Engineer: The target is a bacterial N-acetyltransferase family protein.

Target sequence: MRPATLEDAPGILAIYRPFIEHTAVTFEYAVPSLDEFRARMASIIGTYPYLVAEQAQQPGEAEPTASRRVVGYAYAHRMGERAAFQWNAELAVYLAPEARGQGLGERLVRQLEKELAAMGIRNLFSLITADNEASLRLHEKLGFTQVGYHPNAGYKLGRWHDLVYVRKPIGSFEGEPRPLAQ

Starting minibinder sequence: MTDRELFEKYFEILAEAYGEDLIKRVIIAFAKKQGYEIKSPDELFEEDKAELLKKVVRMLRRNARAYLRRLQ

The two are predicted to dock like this:
Amino acid sequence: MRPATLEDAPGILAIYRPFIEHTAVTFEYAVPSLDEFRARMASIIGTYPYLVAEQAQQPGEAEPTASRRVVGYAYAHRMGERAAFQWNAELAVYLAPEARGQGLGERLVRQLEKELAAMGIRNLFSLITADNEASLRLHEKLGFTQVGYHPNAGYKLGRWHDLVYVRKPIGSFEGEPRPLAQ
Amino acid sequence: MTDRELFEKYFEILAEAYGEDLIKRVIIAFAKKQGYEIKSPDELFEEDKAELLKKVVRMLRRNARAYLRRLQ
């Protein structure tokens, strides 16, 4: 696993596109252009950790650069605009189909948590579509607990979908928090 | 260093890495997320844009650092 850069945008978007087109895992309707997606990535990277996982290549394969590709990614973003909320972060994690079922999502989120805790983030959140069983199980395994439920939160694919709000505390709530590390 | 000098430093790193036109578009899109409508990065140096310039510098610095770490 490594930090994302703007070079990763095509590989990341290739993972994200099927979720937009075929699922309510994301409530985005339209696949962004590559330039729009790069700008989103830059904005997030400018503030929060953004991680990619690459697929290892077998020994004896051709050029090393041709053998590695992004198979998963995870990042955080601000949860709530008001200054009082600055110690919260919302997570996102996505895996290519071939990377599922191998503990990769867990490794991405654990590393993301470590980096967010180092920044001074105190609460992690994920907003998970209620029928996304894989994500719900992953977050439960990682120590998140449900703190909210939003019925009929978003309309997509011909129906209304519910959201589950899950939370994990990752720091102390005693005393005045310091400003986040940059 | 002044914010303008920091902007120029990190812009140069990212423009060399990814192309000047891409980084300009990223800056314009970032400014829009911050509530500012600008047509080019030159507008960042206008008197009423000092806060936006600071935010842009911070964003560029983190992206430049991410790029440089990947080279290792």

Analyst: All structures and binding changes here are computed by a model, not measured.

Engineer: The first trial is M59F. Met59, on the binder's fourth helix, rests against target Ala42. What does a ring do there?

Analyst: It is predicted to impair binding. The variant has no reliable docked arrangement, so its contacts are unknown. A rigid ring may fit less easily against Ala42 than flexible methionine. The starting design remains the parent sequence.

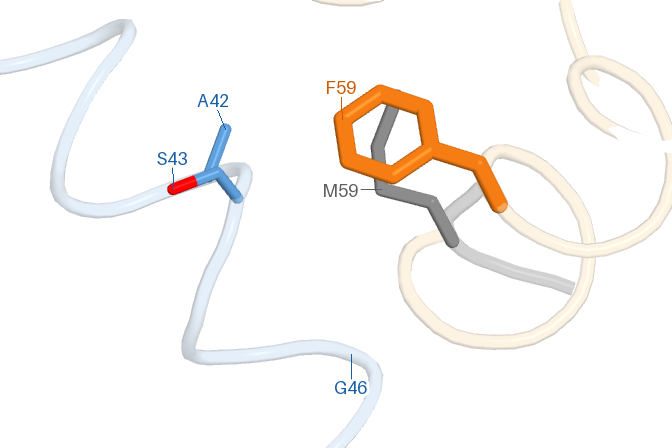
M59F is shown near Ala42, Ser43 and Gly46, with the old side chain gray, the new one orange and target residues blue. Here and below, any dashes link polar atoms that lie close in one sampled model; the discussion ignores those that don't recur across predictions.

Engineer: What about R58K? Binder Arg58, next door, has no consistent contact with the target.

Analyst: Predicted binding is essentially unchanged. The lysine lies against target Gln182, but that contact brings no evident benefit, and the charge stays the same. Arg58 is retained.

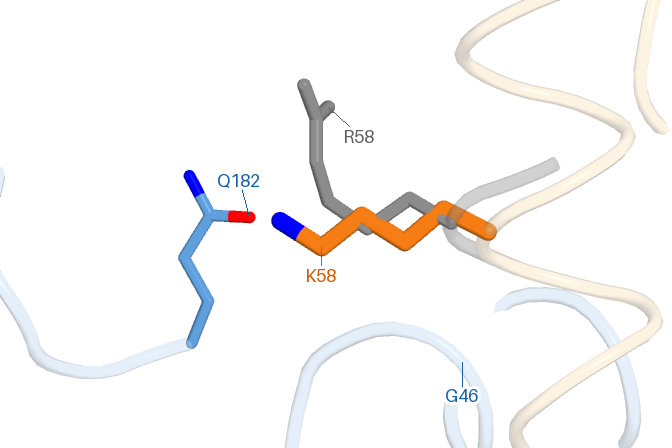
R58K is shown with target Gly46 and Gln182.

Engineer: M59W puts tryptophan in place of the methionine on target Ala42. How does it fare?

Analyst: The substitution is predicted to destabilize the complex severely, and no dependable placement emerges. Tryptophan is bulkier than phenylalanine and does worse, which suggests limited room here. Met59 stays.

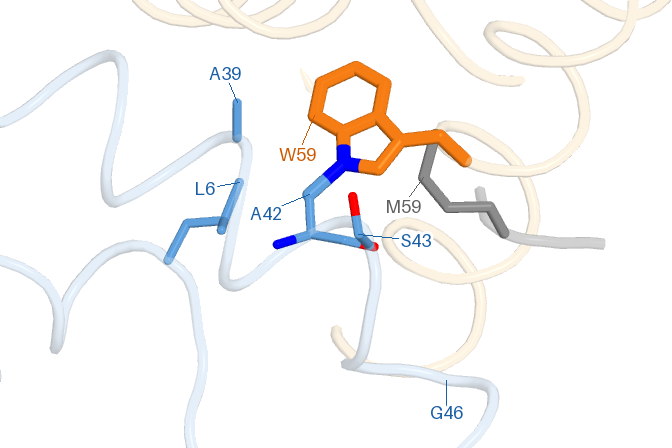
M59W is shown with target Leu6, Ala39, Ala42, Ser43 and Gly46.

Engineer: Binder Ala66, further along the fourth helix, only grazes target Ile45. What happens with A66V?

Analyst: It is predicted to boost binding greatly. Valine packs against Ile45, while binder Arg70 loses its packing against target Arg2. The added methyl groups probably fill a gap and bury nonpolar surface that alanine hardly reaches. This variant becomes the parent sequence.

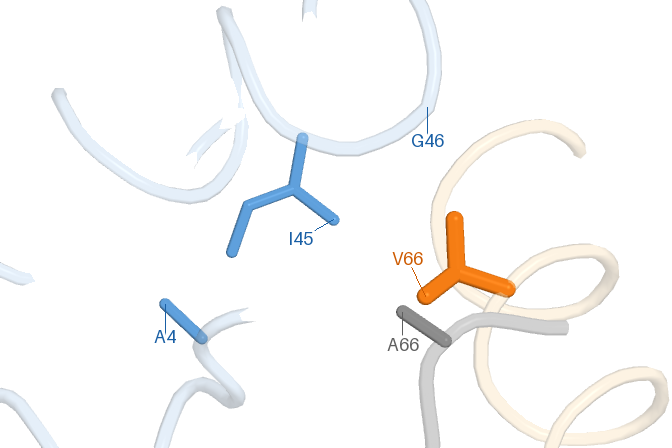
A66V is shown with target Ala4, Ile45 and Gly46.

Engineer: On the binder's second helix, Leu22 sits against target Leu6 and Arg38. What does L22F do?

Analyst: The model predicts diminished binding. Phenylalanine keeps those partners and adds target Ala39, and binder Tyr18 gains a hydrogen bond to target Glu7. However, binder Val26 moves from target Arg38 to Ala39 and Ala42, and binder Arg25 loses its packing on target Asp35, along with its proximity to the like-charged Arg38. The ring seems to nudge the helix into a less favorable fit despite the new contacts. Leu22 is kept.

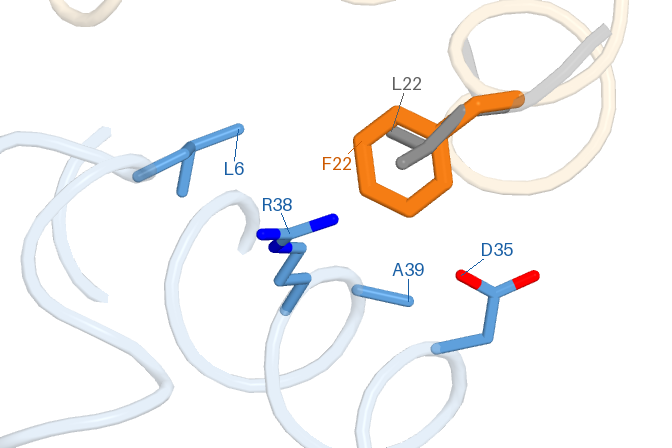
L22F is shown with target Leu6, Asp35, Arg38 and Ala39, with the old binder overlaid on the new pose.

Engineer: Binder Asn63 hydrogen-bonds to the backbone of target Ala42 and nestles against Ala42 and Ile45. How about N63Y?

Analyst: That is predicted to impair binding sharply, leaving no trustworthy model of the complex. Tyrosine is probably too large for the spot and unable to reproduce the short amide's hydrogen bond. The parent sequence stands.

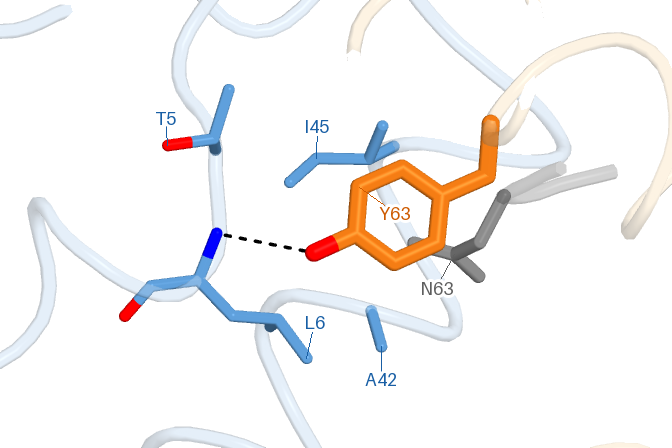
N63Y is shown with target Thr5, Leu6, Ala42 and Ile45.

Engineer: V26K replaces a second-helix valine that leans on target Arg38. What is the result?

Analyst: It is predicted to destabilize the complex greatly, and the binder's position becomes uncertain. Lysine would put a positive charge beside the arginine and remove a compact nonpolar contact, either of which could be responsible. Val26 remains.

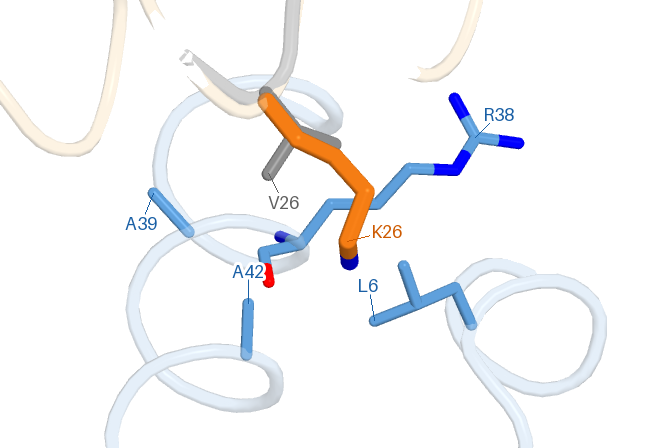
V26K is shown with target Leu6, Arg38, Ala39 and Ala42, with the variant overlaid on the earlier design's pose.

Engineer: Binder Phe30, a turn further on, lies against target Ser43. Does F30Y change anything?

Analyst: Yes, it is predicted to improve binding. Tyrosine still packs on Ser43, with no new hydrogen bond evident, so the contacts do not explain the gain. Its hydroxyl may simply suit these polar surroundings. The parent sequence now carries F30Y/A66V.

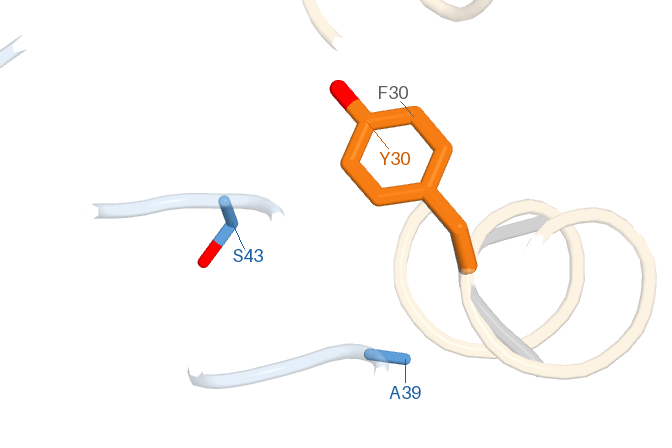
F30Y is shown with target Ala39 and Ser43.

Engineer: N63K swaps lysine for the asparagine that touches target Ile45 and bonds to the Ala42 backbone. What follows?

Analyst: Binding is predicted to diminish drastically, with no convincing docked structure. Lysine can donate hydrogen bonds, but like tyrosine it is probably too long for this position, and its charge would be costly to bury. Asn63 stays.

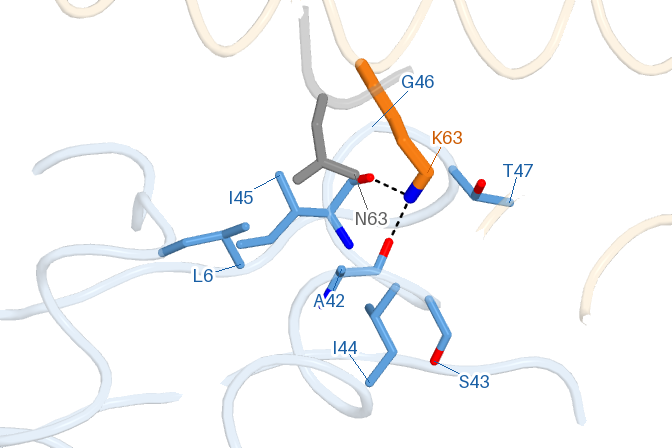
N63K is shown with target Leu6, Ala42, Ser43, Ile44, Ile45, Gly46 and Thr47.

Engineer: And M59K, again at the methionine against target Ala42?

Analyst: The prediction is a strongly destabilized complex whose geometry cannot be trusted. Lysine is flexible and similar in length to methionine, so bulk alone seems insufficient as an explanation. Together with the aromatic substitutions, this suggests a need for a side chain both slender and nonpolar. Met59 is retained.

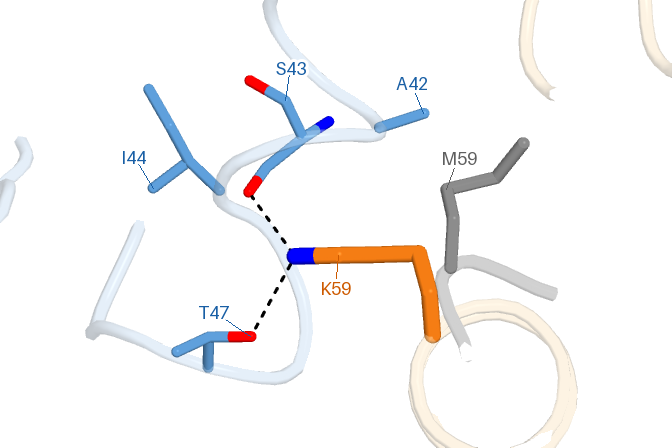
M59K is shown with target Ala42, Ser43, Ile44 and Thr47.

Engineer: E16K reverses a charge on the binder's first helix, where Glu16 makes no lasting target contact. What is the effect?

Analyst: Predicted binding holds about level. Lysine makes no lasting contact either, so the position is probably too far from the target for its charge to matter much. The substitution is not carried forward.

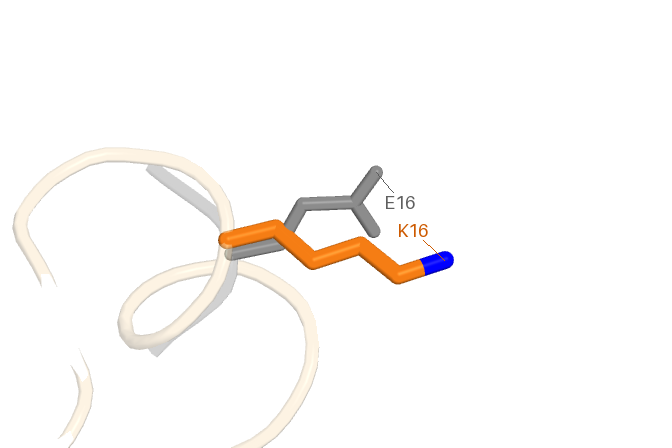
E16K is shown, with no target residue near enough to be drawn.

Engineer: Binder Arg25 packs on target Asp35 and forms a salt bridge with it, but also sits near positively charged target Arg38. How does R25Y do?

Analyst: It is predicted to impair binding heavily. Tyrosine touches target Asp35 and Glu36 but cannot form the salt bridge. Elsewhere, binder Tyr18 trades target Thr5 for Leu6, binder Val26 trades target Arg38 for Ala39, and binder Ala29 leaves Asp35, although binder Lys33 gains a hydrogen bond to target Ser43. Losing the charge pair and shifting the fit probably outweigh any relief from repulsion. Arg25 is kept.

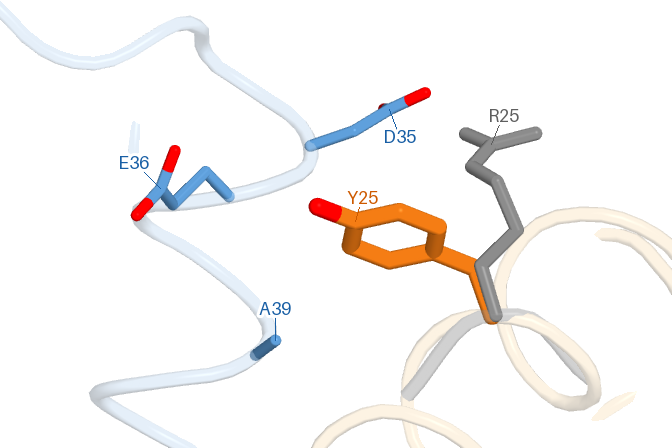
R25Y is shown with target Asp35, Glu36 and Ala39, with the old binder overlaid on the new pose.

Engineer: N63Q keeps the amide with which binder Asn63 meets target Ala42 and Ile45, but adds a methylene. What happens?

Analyst: Even this is predicted to diminish binding greatly. Glutamine packs on both residues and hydrogen-bonds to the backbone of each. Yet binder Tyr18, Lys33 and Arg62 lose their packing on target Thr5, Ala39 and Thr47, respectively. The longer side chain may prop the interface apart, gaining locally at the expense of the wider fit. The parent sequence is unchanged.

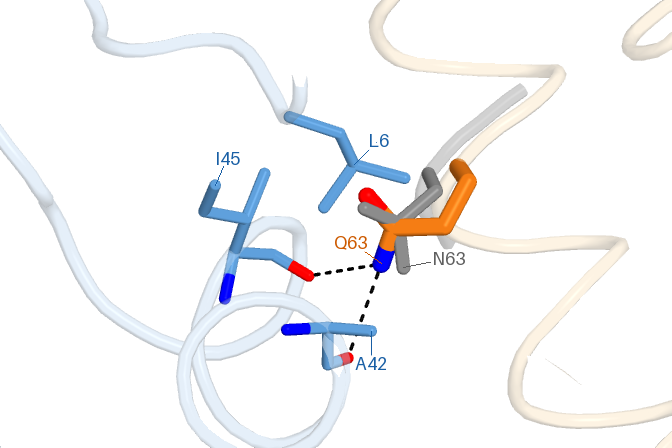
N63Q is shown with target Leu6, Ala42 and Ile45.

Engineer: What about N63H, putting an imidazole where that asparagine meets target Ala42 and Ile45?

Analyst: Histidine is predicted to destabilize the complex substantially and gives no credible binding arrangement. Every replacement tried here is larger than asparagine, so tight space is the likeliest shared explanation. Asn63 remains.

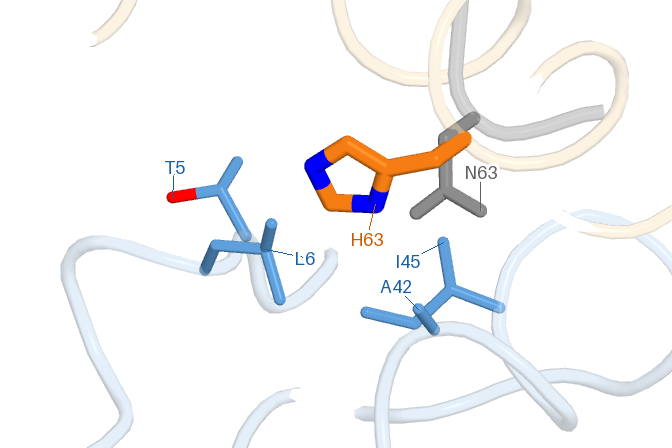
N63H is shown with target Thr5, Leu6, Ala42 and Ile45.

Engineer: How does R58K behave in the F30Y/A66V parent sequence, where Arg58 still lacks a regular target partner?

Analyst: Again, predicted binding is about the same. Lysine only brushes target Gln182, suggesting a peripheral position where either positive side chain serves. Arg58 stays.

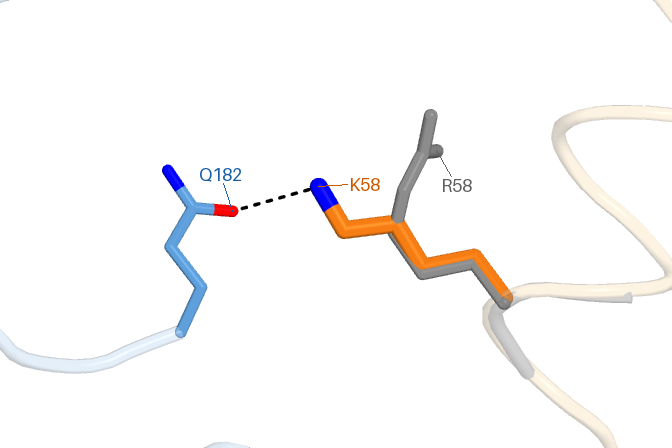
R58K is shown with target Gln182.

Engineer: Which design comes out best overall?

Analyst: The F30Y/A66V variant, which is predicted to bind far better than the starting design and has a confidently modelled interface.

Final sequence: MTDRELFEKYFEILAEAYGEDLIKRVIIAYAKKQGYEIKSPDELFEEDKAELLKKVVRMLRRNARVYLRRLQ

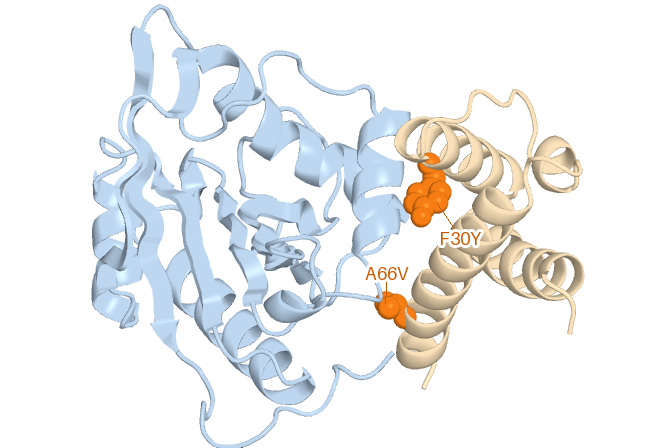
The whole final complex is shown with the target pale blue, the binder pale orange and the substituted side chains, Tyr30 and Val66, as orange spheres.

Engineer: What does this target want from a binder?

Analyst: The predictions favor a close fit along target residues Asp35 to Thr47, supplied by the binder's second and fourth helices. On the fourth, they favor slender, nonpolar Met59 against Ala42, short Asn63 bonding to the Ala42 backbone, and compact, hydrophobic Val66 against Ile45. On the second, they favor Leu22 against Leu6 and Arg38, nonpolar Val26 against Arg38, positive Arg25 paired with Asp35, and Tyr30 over Ser43. Binder Tyr18, Ala29, Lys33, Arg62 and Arg70 also make contact, but their preferences are untested, while binder positions 16 and 58 tolerate the substitutions tried.

The predictions disfavor aromatic rings at binder positions 22 and 59, lysine at 26 or 59, giving up the salt bridge at 25, and larger side chains at 63. They also suggest that an added contact is a poor trade when it disturbs the packing elsewhere.